Student: The target is a HIT family protein from a Nitrososphaeria archaeon, with this sequence: MVDCVFCRIAEGQEWAAVVWSDDEHIAFMDRYPVSRGHTLVTTKRHYRDLLEMDENAAGRLFSAVLRVAKAIQRALSPAGINVLQNNGSAAGQVIFHAHVHIIPRYGNPGGSIFRAGRLNVTEAELEEVAALIRKHL

The starting binder is a nanobody, numbered sequentially along its chain: QVQLQESGGGLVQPGGSLRLSCAASGSSSSLIQMGWYRQAPGKQRELVAAITRGSSTVYADSVKGRFTISRDNAKNTVYLQMNSLKPEDTAVYYCTALTKRGTDEYWGQGTQVTVSS

Predicted starting complex, target first:
């Protein structure tokens, strides 16, 4: 909780390539993206996972996901988009602050998201993509 | 609404130094990030450095060790100390800011930095 990297990002204590924010949510680039434009949408309040959230908070989170996903579609013209949310380490959750992945897919790599690797990119590269997405919000 | 005003650009010889300043005004909300981009003729804008409200920093690889970003949160002002300047640092430098509530990024008008003999 106090050592949560997503809390630090939401409070402005740690840098991220921020795409969008409102009073309750912040969206930023995944540091080790599956694909160009892989974005996380998270709540500013700390919830461990989706199962701690009330229905209205979860609804508002998904509305934020939709807004950001549409901006990604306009900015990057992916062939498809995965929307993925993990609850618990058995499901692949490694940061225990509720967040939704928006993962653009370009047909390369193709196939299941569950087999996809991660890319090494610089912070400057992430900021360039974040800036492009912001133009289409 | 946020307005950004840059200052400190100019002409300098290779190896010289400049300090850029950018003051943010018009905002009652906290800025979560401020930073600097640059654009050389015929090139795309690129990140130079950014700093968060909590003083977390990021730098482009091309400027690490030469440039230092800092901020004065009370004045909503960001500074870029540019040392050991090279001709390839010649560009228009733009101040940027992101707000806690905004979807918009804010940009200054830009200040020219020219490094030449």
């Amino acid at each position: 909780m106090v050592d949560c990297v997503f809390c630090r990002i939401a409070e402005g204590q740690e840098w991220a390539a921020v795409v969008w924010s409102d009073d309750e949510h912040i969206a930023f680039m995944d540091r080790y993206p599956v694909s160009r434009g892989h974005t996380l949408v998270t709540t500013k309040r700390h919830y461990r996972d989706l199962l701690e959230m009330d229905e209205n908070a979860a609804g508002r989170l998904f509305s934020a996901v939709l807004r950001v996903a549409k901006a990604i579609q306009r900015a990057l013209s992916p062939a498809g988009i995965n929307v993925l949310q993990n609850n618990g380490s058995a499901a692949g959750q490694v940061i225990f602050h509720a967040h939704v992945h928006i993962i653009p897919r370009y047909g390369n790599p193709g196939g299941s998201i569950f087999r996809a690797g991660r890319l090494n990119v610089t912070e400057a590269e992430l900021e360039e993509v974040a800036a492009l997405i912001r133009k289409h919000l | 609404q946020v307005q950004l005003q840059e200052s400190g650009g100019g002409l300098v010889q290779p190896g010289g130094s400049l300090r850029l300043s950018c003051a943010a005004s018009g905002s009652s909300s906290s800025l979560i990030q401020m930073g600097w981009y640059r654009q050389a003729p015929g090139k795309q804008r690129e990140l130079v450095a950014a700093i968060t409200r909590g003083s977390s920093t990021v730098y482009a690889d091309s400027v690490k060790g030469r440039f230092t970003i800092s901020r004065d949160n009370a004045k909503n002002t960001v500074y870029l100390q540019m040392n050991s300047l090279k001709p390839e640092d010649t560009a228009v430098y733009y101040c940027t800011a992101l707000t806690k509530r905004g979807t918009d990024e804010y940009w200054g008008q830009g200040t020219q930095v020219t490094v030449s003999s």

All structures and binding effects here come from computation, not measurement.

The first trial is R101Y+E105D, in the binder's CDR3. R101 forms a salt bridge with target D23, and E105 forms one with target R134. What happens?

Tutor: Predicted affinity decreases, so the starting design remains the parent sequence. No reliable pose emerges. Tyrosine cannot pair charges with D23 and aspartate has less reach than glutamate, but the two effects are not separated.

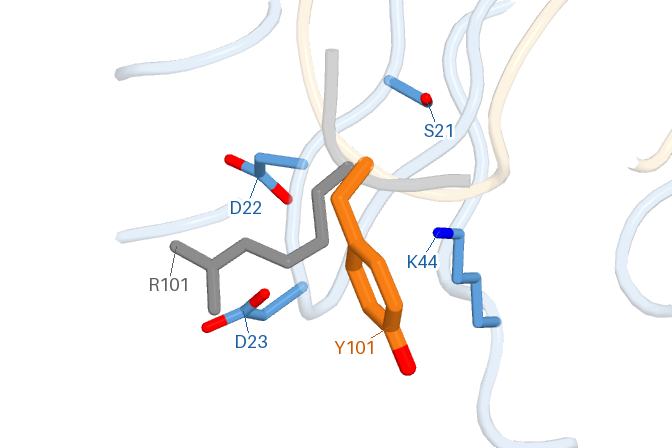
R101Y is shown with target S21, D22, D23 and K44, with the old side chain gray, the new one orange and target residues blue. In every panel, a dashed line is a polar contact in that particular model; some don't hold up in repeat predictions, and the text doesn't count them.

Student: What about A50T+L98T? A50 in CDR2 grazes target W15, and L98 in CDR3 rests against target R134.

Tutor: It ranks far lower, and its placement is uncertain. Polar, branched threonine may fit poorly at either site.

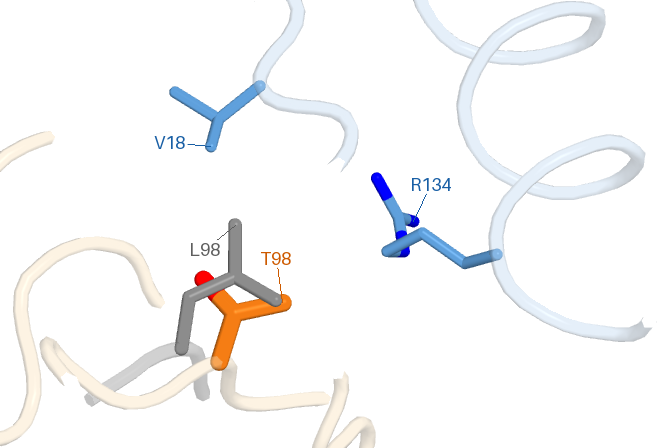
L98T is shown with target V18 and R134.

Student: Binder G102, in CDR3, only brushes target S21. How does G102E fare?

Tutor: The modelled interaction gets much weaker, with no dependable contacts to inspect. A negative charge may be unwelcome so near target D22 and D23.

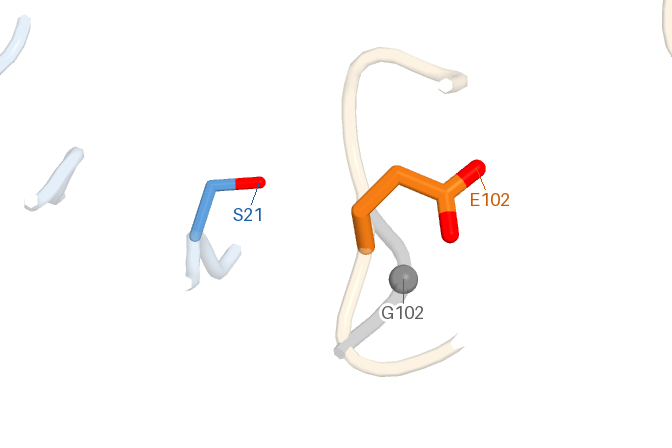
G102E appears beside target S21.

Student: And L98Y alone, replacing the binder leucine that lies against target R134?

Tutor: Predicted affinity decreases sharply. The binder cannot be placed with confidence, so crowding by the larger ring is only a guess.

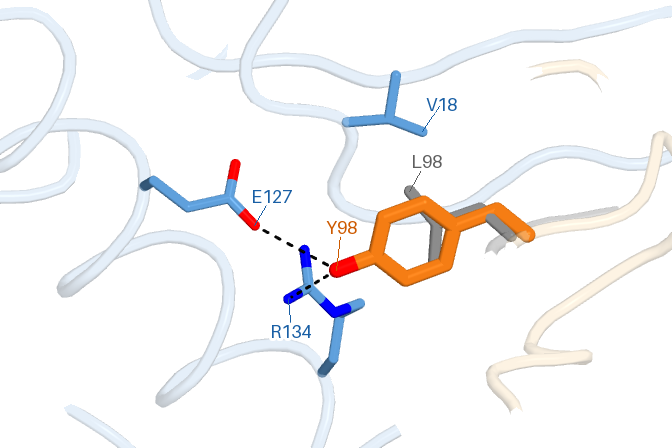
L98Y is drawn with target V18, E127 and R134.

Student: Next is T52E+R53G in CDR2. T52 hydrogen-bonds to the backbone of target G12 and touches target W15, while R53 bonds to G12 backbone to backbone.

Tutor: This ranks far lower and gives no trustworthy pose. Glutamate may be too long to replace threonine's hydrogen bond, and glycine may loosen the loop.

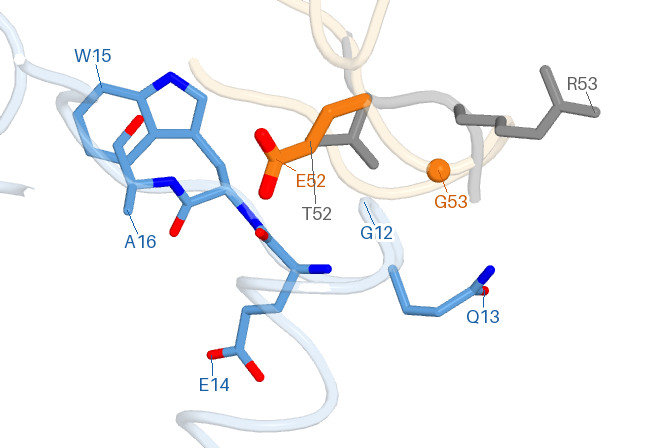
T52E+R53G is laid onto the earlier design's pose, with target G12 through A16.

Student: What does R53I do by itself, at the binder position whose backbone bonds to target G12?

Tutor: The modelled interaction gets stronger, and this becomes the parent sequence. I53 packs against G12 in place of that backbone bond, and binder Q33 gains a hydrogen bond to target W15. A nonpolar side chain plausibly suits the exposed backbone around a glycine.

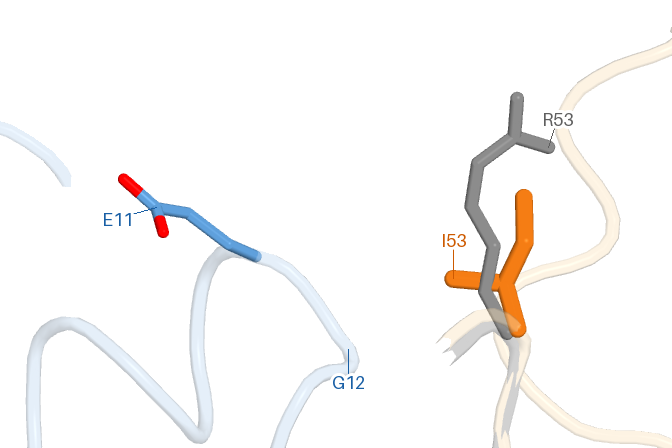
R53I is shown with target E11 and G12.

Student: Then comes S56G+T103R. In this parent sequence, CDR2's S56 touches target E14 and hydrogen-bonds to the backbone of target W15. CDR3's T103 sits against target W20 and L137.

Tutor: It ranks lower, so neither swap is kept. G56 only skims target G12 to E14, R103 keeps L137 but loses W20, and binder G102 loses a backbone bond to target S21. The losses in either loop could be responsible.

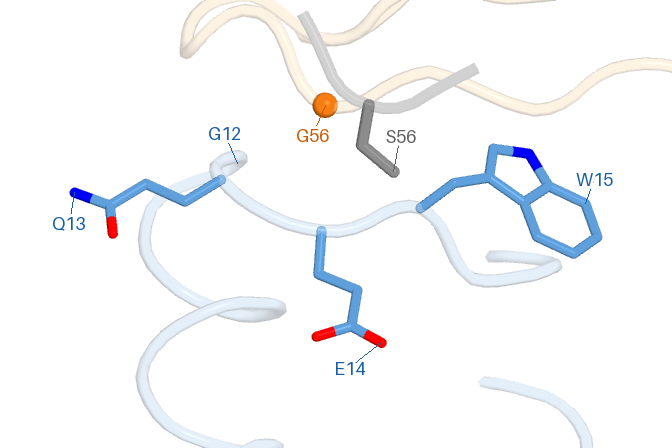
S56G appears with target G12, Q13, E14 and W15.

Student: Binder E105 lies against target R134 and forms a salt bridge with it, but is also near the like-charged target E127. What about E105L?

Tutor: Predicted affinity is about the same, and the parent sequence stays. L105 still touches R134, while binder L98 and R101 gain packing with target V18 and D23, respectively. Those gains and relief from repulsion may offset the lost bridge.

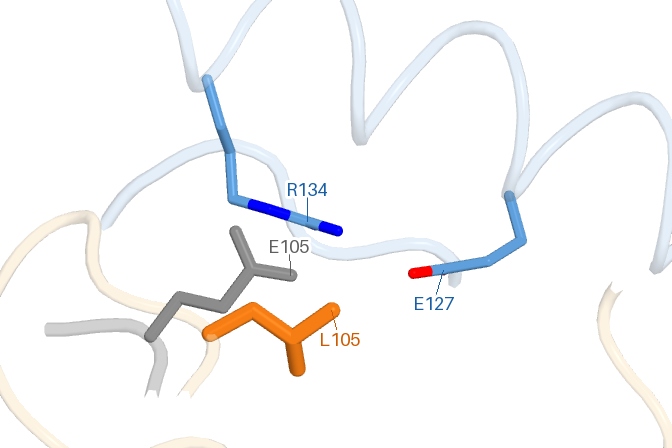
E105L is drawn with target E127 and R134.

Student: How about V58W+L98A? V58 in CDR2 contacts target W15 and E123, and binder L98 contacts target R134.

Tutor: The modelled interaction gets far weaker, and the pose is unresolved. Tryptophan might crowd its neighbours, or alanine might leave a gap beside R134.

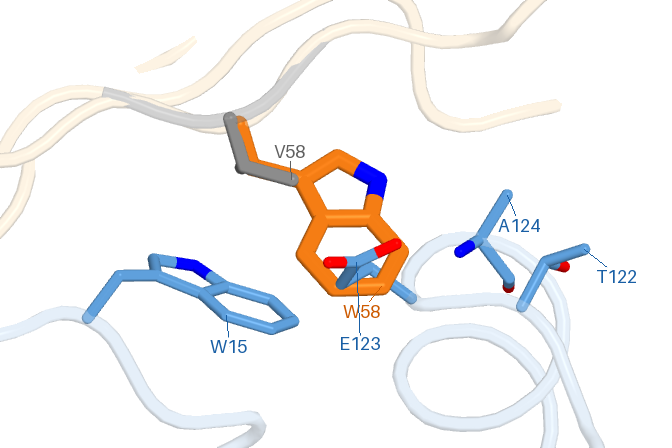
V58W is laid onto the earlier design's pose, with target W15, T122, E123 and A124.

Student: Next is T52S+K100D. Binder T52 hydrogen-bonds to target G12 and packs against both it and target W15. In CDR3, K100 bonds through its backbone to target S21.

Tutor: Predicted affinity decreases greatly. Both hydrogen bonds survive, and binder T103 even gains one to the S21 backbone, but S52 no longer packs against W15. Threonine's methyl group may matter, or D100 may be repelled by the acidic stretch at target D22 and D23.

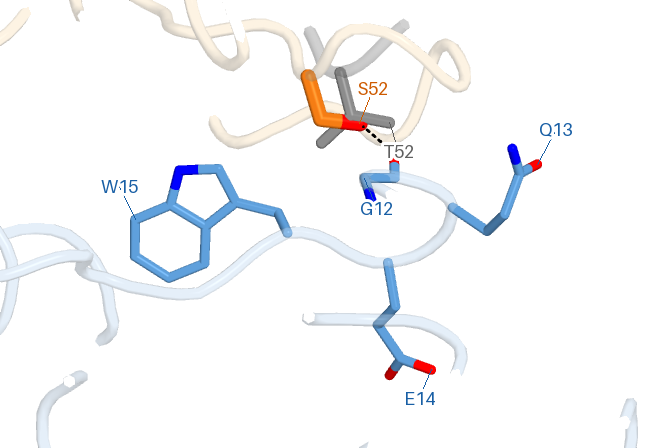
T52S is shown with target G12, Q13, E14 and W15.

Student: And I53V+S56N? Binder I53 rests on target G12, while binder S56 touches target E14 and bonds to the backbone of target W15.

Tutor: Although both swaps look mild, the pair ranks far lower. There is no reliable pose, so contacts cannot explain the drop.

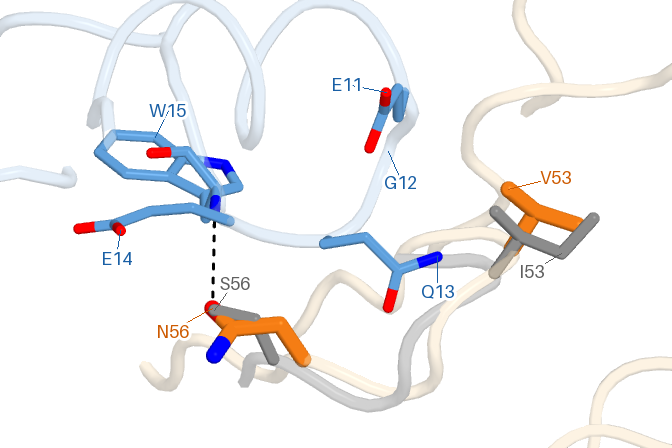
I53V+S56N appears with target E11 through W15.

Student: What follows from G102H+E105K? Binder G102 shares a backbone bond with target S21, and binder E105 pairs with target R134 near target E127.

Tutor: The ranking is essentially unchanged, and the parent sequence stays. H102 makes only glancing contact with S21. K105 now forms a salt bridge with E127 while lying against the like-charged R134, so charge reversal seems to trade one attraction and repulsion for another.

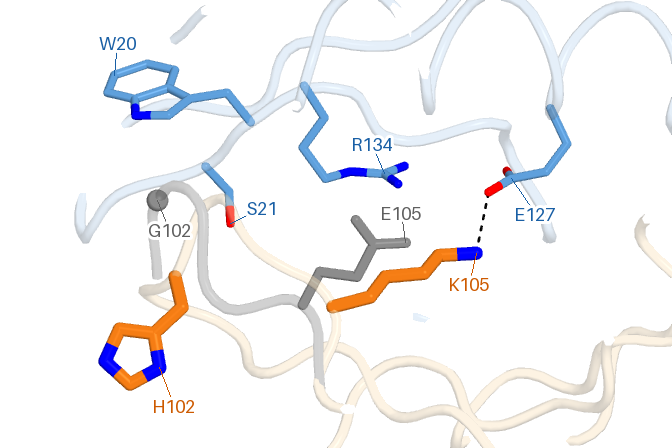
G102H+E105K is drawn with target W20, S21, E127 and R134.

Student: Now K100E+R101Q. Binder K100 has its backbone bond to target S21, and binder R101 its salt bridge to target D23.

Tutor: The modelled interaction gets much weaker, with no convincing placement. Removing two positive charges and adding a negative one probably suits this acidic patch poorly, though neither swap can be singled out.

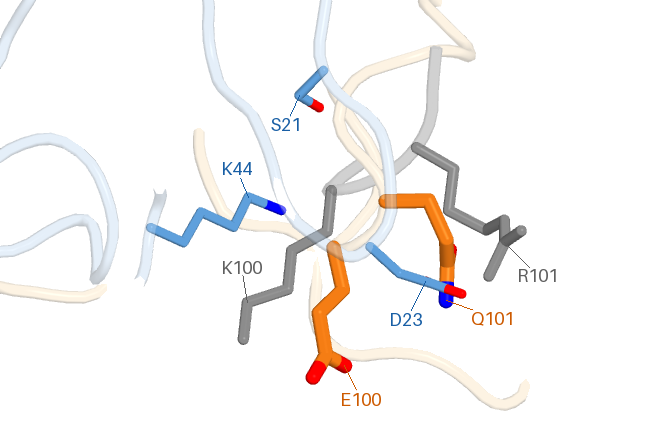
K100E+R101Q is laid onto the earlier design's pose, with target S21, D23 and K44.

Student: What about Q33N+T103A? Q33 in CDR1 hydrogen-bonds to target W15, and binder T103 touches target W20 and L137.

Tutor: Predicted affinity increases, and both swaps join R53I in the parent sequence. N33 bonds to the backbone of target A16 instead, A103 keeps only W20, and binder I32 gains contact with target V18. The shorter amide may let CDR1 settle closer, but the alanine could also contribute.

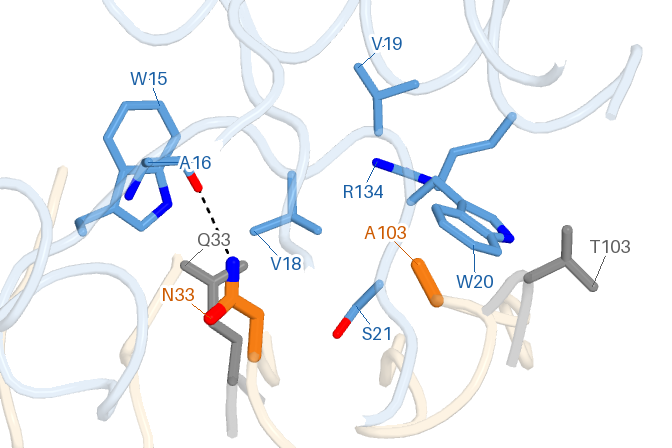
Q33N+T103A is shown with target residues including W15, A16, V18 and W20.

Student: And I53W+V58S? Binder I53 lies against target G12, and binder V58 against target W15 and E123.

Tutor: It ranks higher and becomes the parent sequence. W53 spreads across target A10, E11 and G12 and hydrogen-bonds to the E11 backbone. S58 keeps W15 and hydrogen-bonds to E123, although binder I32 loses target V18. The broad ring, the hydroxyl beside an acid, or both may account for the gain.

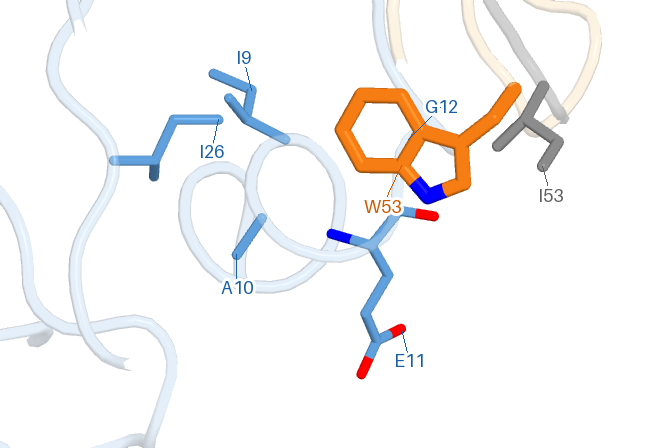
I53W appears with target I9, A10, E11, G12 and I26.

Student: Which design is best overall?

Tutor: That one, which differs from the start by Q33N+R53W+V58S+T103A. It ranks far higher than the starting design, and its interface is predicted with confidence. Its sequence is: QVQLQESGGGLVQPGGSLRLSCAASGSSSSLINMGWYRQAPGKQRELVAAITWGSSTSYADSVKGRFTISRDNAKNTVYLQMNSLKPEDTAVYYCTALTKRGADEYWGQGTQVTVSS

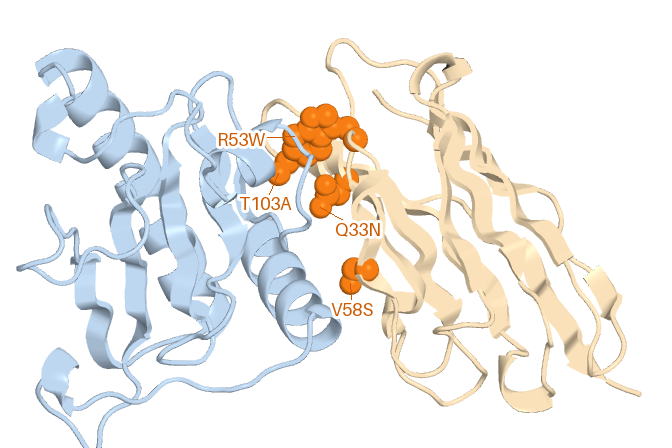
The whole final complex is shown with the target pale blue, the binder pale orange and side chains that differ from the start as orange spheres.

Student: So what does this target want from a binder?

Tutor: The predictions favor a CDR2 that fits closely along target A10 to W15 and hydrogen-bonds to its backbone. On the binder, that means T52, G54 and S56, with a sizeable hydrophobic residue at 53. Isoleucine helps there on its own. Tryptophan is favored in combination with S58, a small hydrogen-bond donor facing target E123. Likewise, a short amide at binder 33, facing target A16, and a small side chain at binder 103, against target W20, are supported only as a pair.

In CDR3, the predictions favor keeping K100 and R101 positive near target S21 to D23, and leucine at 98 against target R134. Framework L47, never varied, rests on target A124 and E127. Binder 105 appears tolerant, perhaps because it sits between opposite charges.

The clearest things to avoid on the binder are tyrosine at 98 and glutamate at 102, each of which sharply lowers predicted affinity alone. Paired swaps also argue, less directly, against shrinking L98, placing an acid at 100, or replacing T52, S56 or R101.